Scientist: The target is a PTS EIIA type-2 domain-containing protein from Lactobacillaceae.

Target sequence: MVKDNLVNLNIHAKTENDVFDYVGNQLISKGYANAGYIEAVKNRENEFPTGLAAPKITLAVPHVDPEFVKSPFIFIGRTENPVKIKQMAINTEIETSNFCFLGIKEGSGQAGLLKNIIYALRNDDFINKLETSRSETELVELYRTYLDKEN

Starting antibody Fv, each chain numbered sequentially: VH: QVQLVQSGAEVKKPGASVKVSCKASGYTFTRSAINWVRQATGQGLEWMGGMAPKFGYPGYAQKFQGRVTMTTNTAISTAYMELSSLRSEDTAVYYCVRWQNIRKGGGVYLVTDPWGQGTLVTVSS VL: QSVLTQPPSASGTPGQRVTISCSGSSSNIGSEDVSWYQQLPGTAPKLLIYSNNNRPSGVPDRFSGSKSGTSASLAIGGLQSEDEADYYCAALDNSLDPSWVFGGGTRLTVL

Backbone model:
């Protein structure tokens, strides 16, 4: 699911909706998501924020119901400057440059991937590499190592 | 009509656990979160944590980390809060409350209603 | 001690306007929205104001909220005897220990 053409480390965005517009258009144009995806991910994030905070780093994990996904994907994004998001569960405002968009065709697969991300954010190796990585190749391999386990 | 109806009062011994239920009606249960707040007699309100049904990932107040478990059963539109290793200081009325993010005029707003009727948990030796 | 500071009591006579203050910090009221709750004796809290100044359906417009800096205020105009209750402010706190924090409550007496 983690692919070399599903990564961008220089997303120009002022808001999380700007990120959703950019990434959503990429996913639709590449055949991973259907035309309803962009509105769905914005609505889903509004209803249930996906921000996660770990020591040194924050990450958003936007996702949608399977009906908006044509093919499974993980899109790795980083914005030039941090954008405001809300933290999962508590809804407090935090900032992040790091985004991991999930696209799962089966509902039970989303729970497994999200669990793997939450577990990875407790791992010092993952946190340190995510914080310090400067290349798309390194980030693709990092996410593949921790998240892309055969499902 | 949107309602949260909680389980009845409980009396427990120190060291026991209690599990309070909160049954939702009048809205789509999976589109909102349930949070838990308690109030000791004559005291203020204290947040314990919350959980969104679809994520299955709760957020707990640091004070209760390790003693509280929040779960949901979406098939019956019910949220649960379980508090273990009870002490006399845990004697309180326990409330569930719906957290809903609504979209209005280009903004997103957190709306915290309704509240359940409350569940008195008494911990005595 | 509560994270948000409210006066412990307030009073007024029917028809008067009463305000209840709520003081916080930059990590809560200064950066997050404020909500207000009415708690009548023996009942659950009821939402009066969300997102600083919005009333849910069914709350009379004589209840209003405002926020400035790290402080918030609930105003009750045209005071009525049924307004005798405890009033709580609340806000999210985005500090290192994120939480939902409340004021200590204000007991309003209608004379």
């Amino acid at each position: 699911m983690v692919k070399d053409n599903l990564v961008n480390l220089n997303i120009h965005a002022k808001t999380e909706n700007d990120v959703f517009d950019y990434v959503g258009n990429q996913l639709i144009s590449k055949g991973y998501a259907n035309a309803g995806y962009i509105e769905a991910v914005k609505n889903r994030e509004n209803e249930f924020p996906t921000g996660l905070a770990a020591p040194k780093i924050t990450l958003a994990v936007p996702h949608v119901d399977p009906e908006f996904v044509k093919s499974p994907f993980i899109f790795i994004g980083r914005t030039e400057n941090p954008v405001k998001i809300k933290q999962m569960a508590i809804n407090t405002e935090i900032e992040t440059s790091n985004f991991c968009f999930l696209g799962i065709k089966e509902g039970s697969g989303q729970a497994g991937l999200l669990k793997n991300i939450i577990y990875a954010l407790r791992n010092d190796d993952f946190i340190n590499k995510l914080e310090t990585s400067r290349s798309e190749t390194e980030l693709v391999e990092l996410y593949r190592t921790y998240l892309d386990k055969e499902n | 009509q949107v309602q949260l109806v909680q389980s009845g009062a409980e009396v427990k011994k120190p060291g026991a656990s209690v599990k309070v239920s909160c049954k939702a009606s009048g809205y789509t249960f999976t589109r909102s979160a349930i949070n838990w707040v308690r109030q000791a007699t004559g005291q203020g309100l204290e947040w314990m944590g919350g959980m969104a049904p679809k994520f299955g990932y709760p957020g707990y107040a640091q004070k209760f980390q390790g003693r509280v478990t929040m779960t949901t059963n979406t098939a019956i539109s019910t949220a649960y809060m379980e508090l273990s290793s009870l002490r006399s200081e845990d004697t309180a009325v326990y409330y569930c409350v719906r957290w809903q993010n609504i979209r209005k005029g280009g903004g997103v707003y957190l709306v915290t209603d309704p509240w359940g009727q409350g569940t008195l948990v008494t911990v005595s030796s | 001690q509560s994270v948000l500071t409210q006066p412990p009591s307030a009073s007024g006579t029917p028809g008067q306007r009463v305000t209840i203050s709520c003081s916080g910090s930059s990590s809560n009221i200064g950066s997050e929205d404020v909500s207000w709750y009415q708690q009548l004796p023996g009942t659950a809290p009821k939402l009066l104001i969300y997102s600083n100044n919005n009333r849910p359906s069914g709350v009379p417009d004589r209840f209003s909220g405002s926020k400035s800096g790290t402080s918030a205020s609930l105003a009750i105009g045209g005071l009525q005897s049924e307004d005798e209750a405890d009033y709580y402010c609340a806000a999210l706190d985005n500090s290192l220990d994120p939480s939902w924090v409340f004021g200590g409550g204000t007991r309003l007496t209608v004379l």

Colleague: All structures and effects of edits here come from computational prediction, not measurement.

Scientist: Is the light-chain edit L:S99L an improvement or a regression?

Colleague: A large predicted regression. L:Ser99, in CDR-L3, grazes the target's Ile90 and Thr92. With leucine, no reliable binding pose emerges, perhaps because there is too little room.

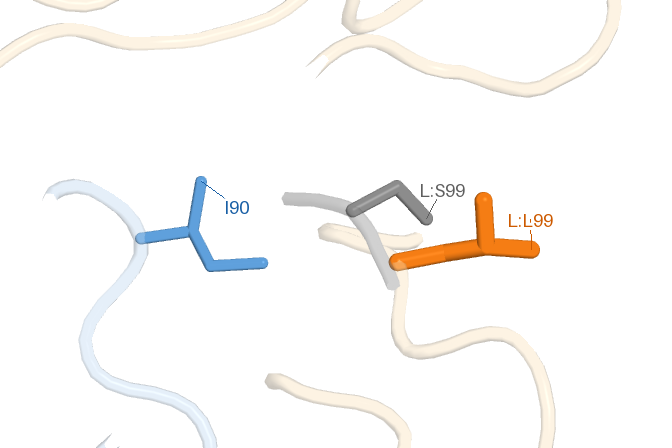
L:S99L beside Ile90, with the old side chain gray, the new one orange and the target blue. In every panel, a dashed line is a polar contact in that particular model; the discussion ignores those that don't recur across predictions.

Scientist: What is the verdict on the heavy-chain edit H:S32T?

Colleague: Unfavourable; predicted binding goes down. H:Ser32, in CDR-H1, just brushes the target's Phe48. Threonine keeps the hydroxyl, but its added methyl may crowd the loop, and the pose becomes uncertain.

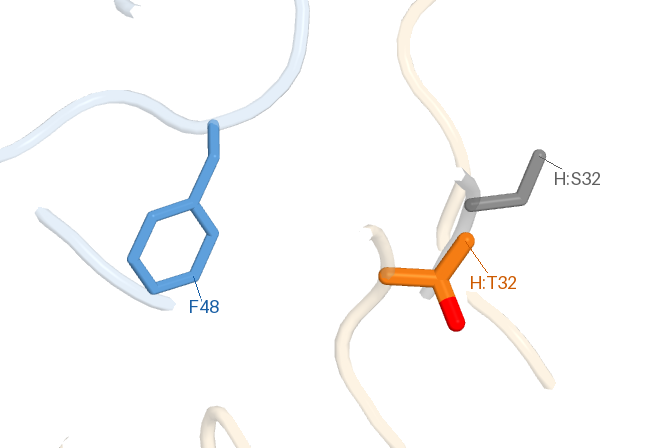
H:S32T beside the target's Phe48.

Scientist: What do H:F55H and H:N101G together do to affinity?

Colleague: They sharply reduce predicted affinity. H:Phe55, in CDR-H2, rests against the target's Arg44, Phe48, His63, Met88 and Leu114. H:Asn101, in CDR-H3, hydrogen-bonds to the backbone of its Asn46 and Glu47. Histidine is more polar and glycine has no side chain, so either could explain why the mutant has no dependable pose.

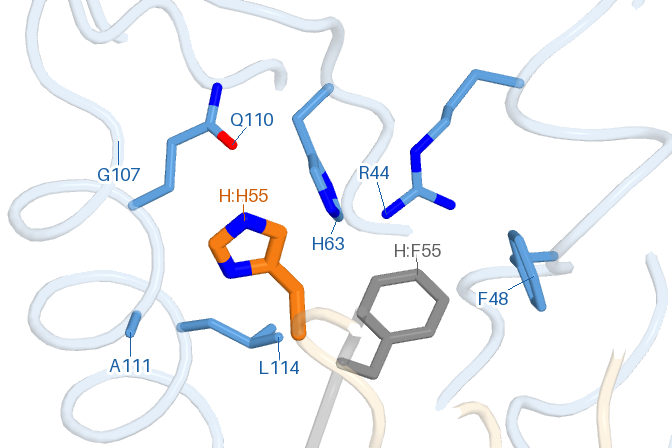
H:F55H overlaid on the earlier pose, near the target's Arg44, Phe48, His63 and Leu114.

Scientist: Does H:S32V with L:S31I improve on the working design?

Colleague: No, it is a large predicted regression, with no convincing pose. The serines lightly touch the target's Phe48 and Glu93, respectively. Valine branches like threonine, which fits crowding at H:32, but the CDR-L1 isoleucine may also contribute.

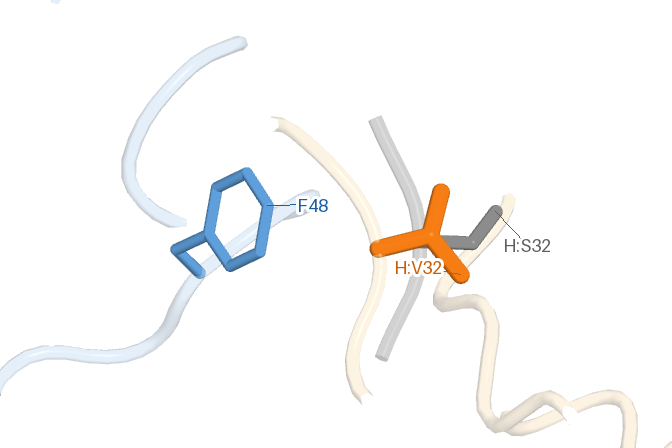
H:S32V beside the target's Phe48.

Scientist: How would you judge H:R31K with H:R103E?

Colleague: Favourable; predicted binding goes up, and this becomes the working design. H:Lys31 preserves arginine's salt bridge to the target's Glu47. In CDR-H3, H:Arg103 hydrogen-bonds to the target's Asn43, whereas glutamate only skims Asn43 and Asn46. H:Phe55 also loses the target's Leu114, so the contacts don't explain the gain.

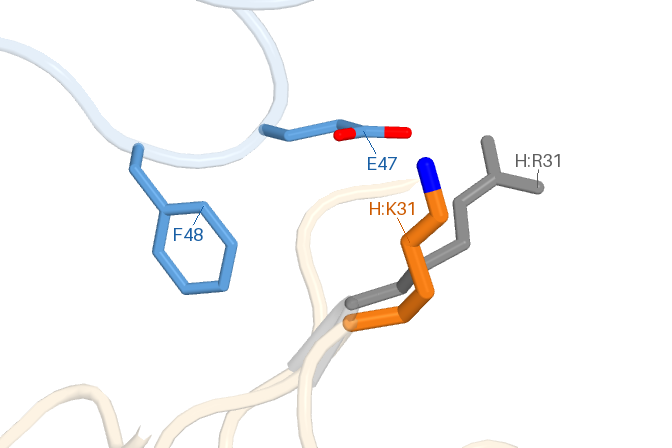
H:R31K beside the target's Glu47 and Phe48.

Scientist: What does L:E32N do to affinity?

Colleague: It greatly reduces predicted affinity and leaves the pose unresolved. L:Glu32, in CDR-L1, hydrogen-bonds to the backbone of the target's Glu93. Asparagine is shorter and uncharged, so it may not sustain that bond.

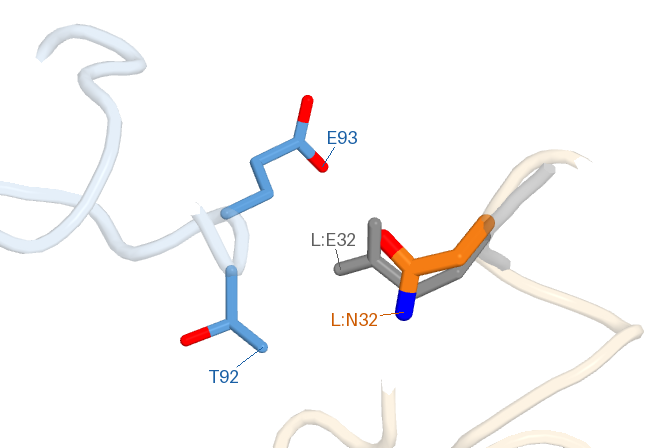
L:E32N overlaid on the earlier pose, near the target's Thr92 and Glu93.

Scientist: Is H:W99F a step forward or back?

Colleague: A long step back in predicted binding. H:Trp99, in CDR-H3, lies against the target's Ile90. Phenylalanine gives no trustworthy pose, suggesting that this spot needs tryptophan's larger ring system.

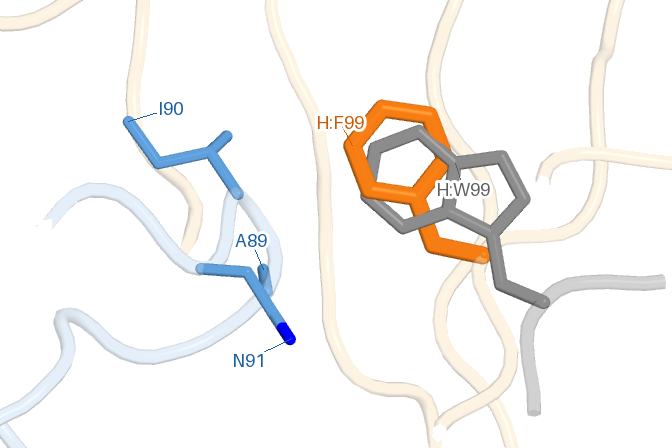
H:W99F near the target's Ala89, Ile90 and Asn91.

Scientist: Your verdict on H:N101L?

Colleague: Strongly unfavourable; predicted binding drops, with no settled pose. H:Asn101 sits against the target's Glu47 and hydrogen-bonds to the backbone there and at Asn46. Leucine is similar in size but has no polar group, so the amide probably matters.

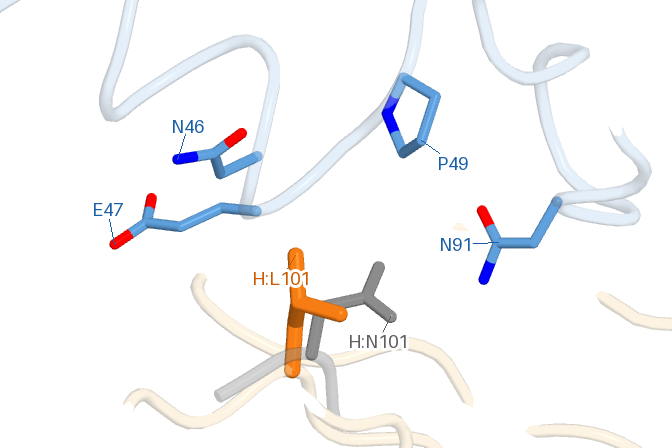
H:N101L overlaid on the earlier pose, near the target's Asn46, Glu47, Pro49 and Asn91.

Scientist: How does L:L96R affect affinity?

Colleague: It greatly raises predicted affinity and gives a new working design. Neither side chain at this CDR-L3 position steadily touches the target, but the pose shifts. H:Ala33 now meets the target's Ala89, H:Asn35 hydrogen-bonds to that residue's backbone, and H:Ala52 contacts its Met88. H:Lys31 loses its salt bridge, and H:Tyr57 leaves the target's Leu114 and Lys115. A closer fit around Ala89 may account for the gain, though how arginine brings it about is unclear.

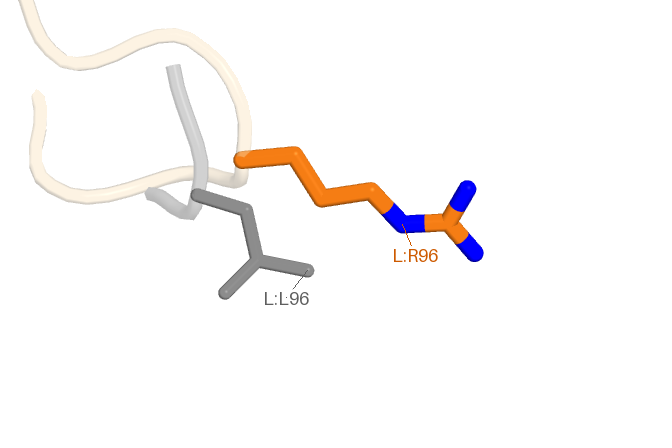
L:L96R with the old binder overlaid on the new pose and no target residue near enough to draw.

Scientist: Are H:A52G, H:K54H and L:S99A together an improvement or a regression?

Colleague: A large predicted regression. In CDR-H2, H:Ala52 nestles against the target's Met88 and Ala89, while glycine only grazes Ala89. H:Lys54 lies on the target's Phe48, near the like-charged Arg44; histidine makes no lasting contact. L:Ala99 brushes the target's Thr92 as serine does. H:Phe55 also loses the target's Phe48, and H:Tyr57 loses Met88 and a hydrogen bond to Gln87. Despite some new contacts elsewhere, looser CDR-H2 packing is a plausible cause.

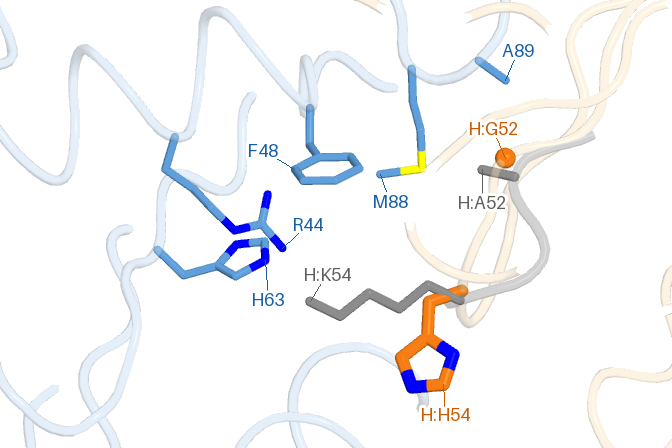
H:K54H and H:A52G near the target's Arg44, Phe48, Met88 and Ala89.

Scientist: What verdict would you give H:N35Y, H:F55Q and H:G59K together?

Colleague: Very unfavourable; predicted binding falls and no credible pose remains. Tyrosine removes the amide that bonds to the target's Ala89. Glutamine replaces a ring lying against its Phe48, His63, Met88 and Leu114. Lysine adds bulk and charge where glycine skims its Gln87 and Ile90. Any of these could be responsible.

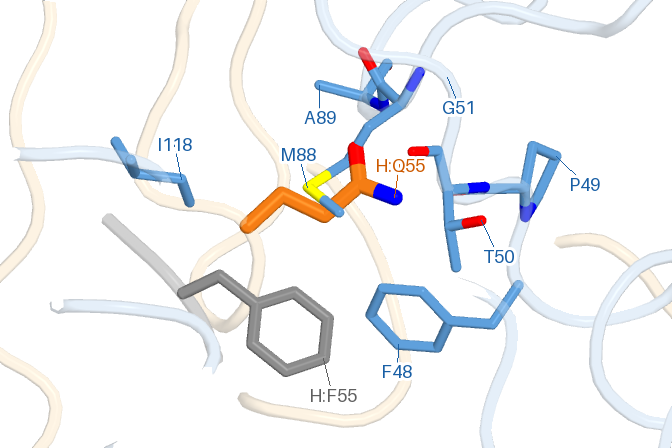
H:F55Q overlaid on the earlier pose, near the target's Phe48, Met88, Ala89 and Ile118.

Scientist: What do H:G50S and L:P98L do to affinity?

Colleague: Together they cut predicted affinity steeply, leaving the pose in doubt. H:Gly50 just reaches the target's Ala89 and Ile90, and L:Pro98 leans on its Thr92. Serine may crowd the first site, or losing proline's rigid ring may reshape CDR-L3.

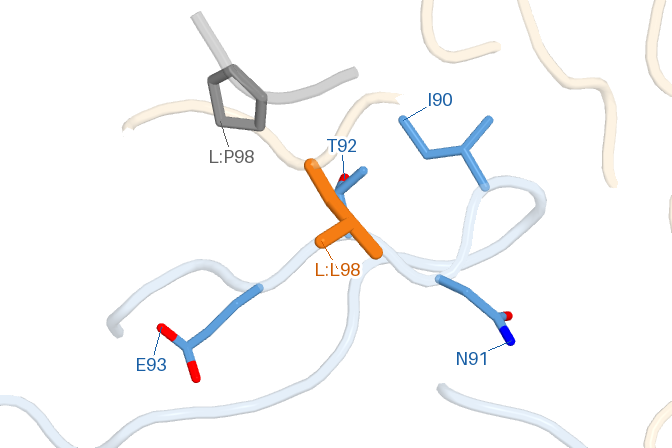
L:P98L overlaid on the earlier pose, near the target's Ile90, Asn91, Thr92 and Glu93.

Scientist: Is H:G56I with H:N101I better or worse than the working design?

Colleague: Much worse in predicted binding, with no reliable pose. H:Gly56 grazes the target's Arg122, and isoleucine could strain CDR-H2 there. H:Asn101 now lies against the target's Glu47 and hydrogen-bonds to Asn91. Isoleucine's side chain cannot make that bond, echoing leucine, though either edit could be at fault.

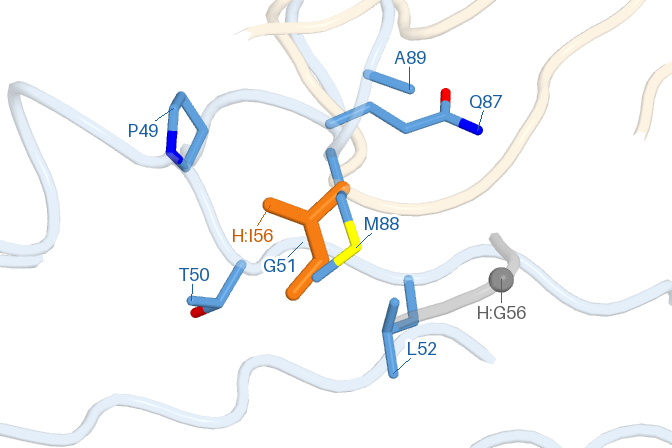
H:G56I overlaid on the earlier pose, near the target's Leu52, Gln87, Met88 and Ala89.

Scientist: And the verdict on H:P58T, H:E103R and L:D97N together?

Colleague: Favourable; predicted binding rises, making this the working design. H:Glu103 hydrogen-bonds to the target's Asn46 but sits near the like-charged Glu47. The restored arginine forms a salt bridge with Glu47 and a hydrogen bond to Asn43. H:Thr58 gives up proline's faint touch on the target's Arg122, and L:97 has no steady contact either way. L:Glu32 gains a salt bridge to the target's Lys86, while H:Phe55 leaves its Phe48 and His63.

Better charge pairing may help, but no edit is isolated. Glutamate at H:103 was part of an earlier gain, so any preference may depend on the pose.

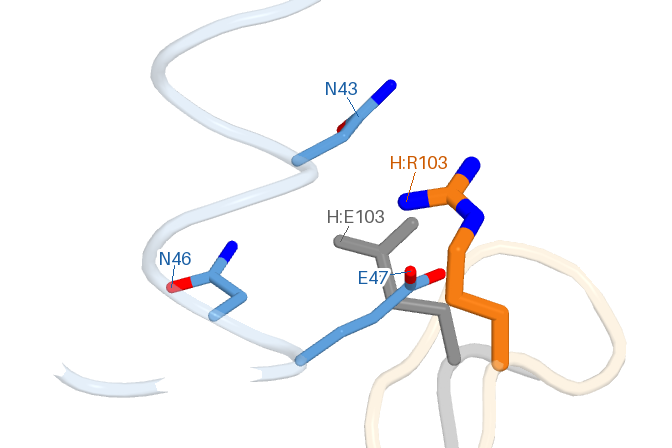
H:E103R beside the target's Asn43, Asn46 and Glu47.

Scientist: What happens to affinity with H:R103W and L:L92F?

Colleague: Predicted affinity falls a long way. H:Trp103 rests on the target's Asn46, without arginine's salt bridge or hydrogen bond. In CDR-L3, phenylalanine trades leucine's contact with the target's Asn91 for Thr92 and Glu93. L:Glu32 loses its salt bridge, and L:Asn94 its hydrogen bond to the backbone of the target's Glu93. The new packing apparently cannot repay these polar losses.

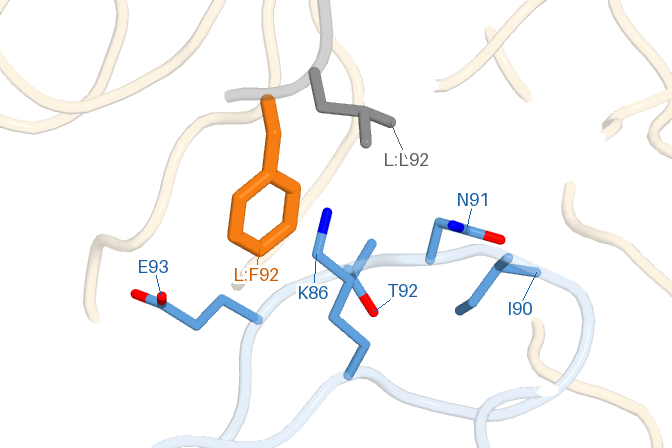
L:L92F near the target's Lys86, Asn91, Thr92 and Glu93.

Scientist: Which design comes out best overall?

Colleague: The one carrying H:R31K, H:P58T, L:L96R and L:D97N, with H:Arg103 restored. It is predicted to bind far better than the start, with a confidently modelled interface.

Final sequences: VH: QVQLVQSGAEVKKPGASVKVSCKASGYTFTKSAINWVRQATGQGLEWMGGMAPKFGYTGYAQKFQGRVTMTTNTAISTAYMELSSLRSEDTAVYYCVRWQNIRKGGGVYLVTDPWGQGTLVTVSS VL: QSVLTQPPSASGTPGQRVTISCSGSSSNIGSEDVSWYQQLPGTAPKLLIYSNNNRPSGVPDRFSGSKSGTSASLAIGGLQSEDEADYYCAALDNSRNPSWVFGGGTRLTVL

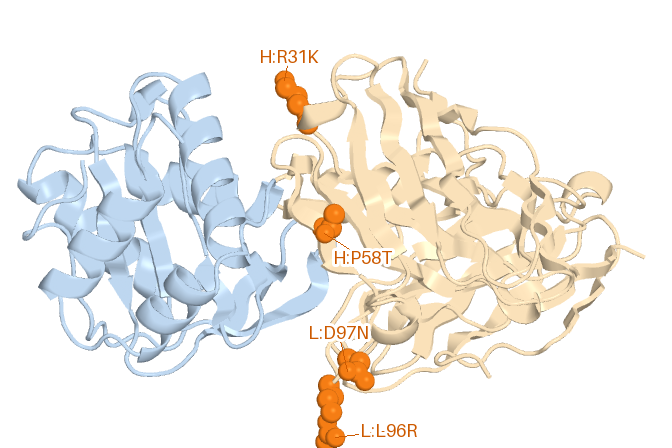
The final complex, with the target pale blue, the binder pale orange and side chains that differ from the start as orange spheres.

Scientist: So what does this target want from a binder?

Colleague: The predictions favour a close fit around its Met88, Ala89 and Ile90: small H:Ala33 and H:Ala52, the backbone hydrogen bond from H:Asn35, and the broad rings of H:Trp47 and H:Trp99. Aromatic H:Phe55 and H:Tyr57 cover the target's Met88 and Ile118, and reach Leu114 and Leu52 respectively.

Around that core they favour polar partners: H:Asn101 for the target's Glu47 and Asn91, H:Arg103 for Asn43 and Glu47 in this pose, L:Glu32 for Lys86, and L:Asn94 for Glu93. L:Leu92 and L:Pro98 cover the target's Asn91 and Thr92, and arginine is preferred at L:96 despite making no steady contact.

They argue against enlarging H:Ser32 or L:Ser99, shrinking H:Trp99, shortening and neutralising L:Glu32, or making H:101 hydrophobic. Replacing H:Phe55 with a polar residue or the CDR-H2 glycines with larger ones also looks risky, though those edits appear only in combinations.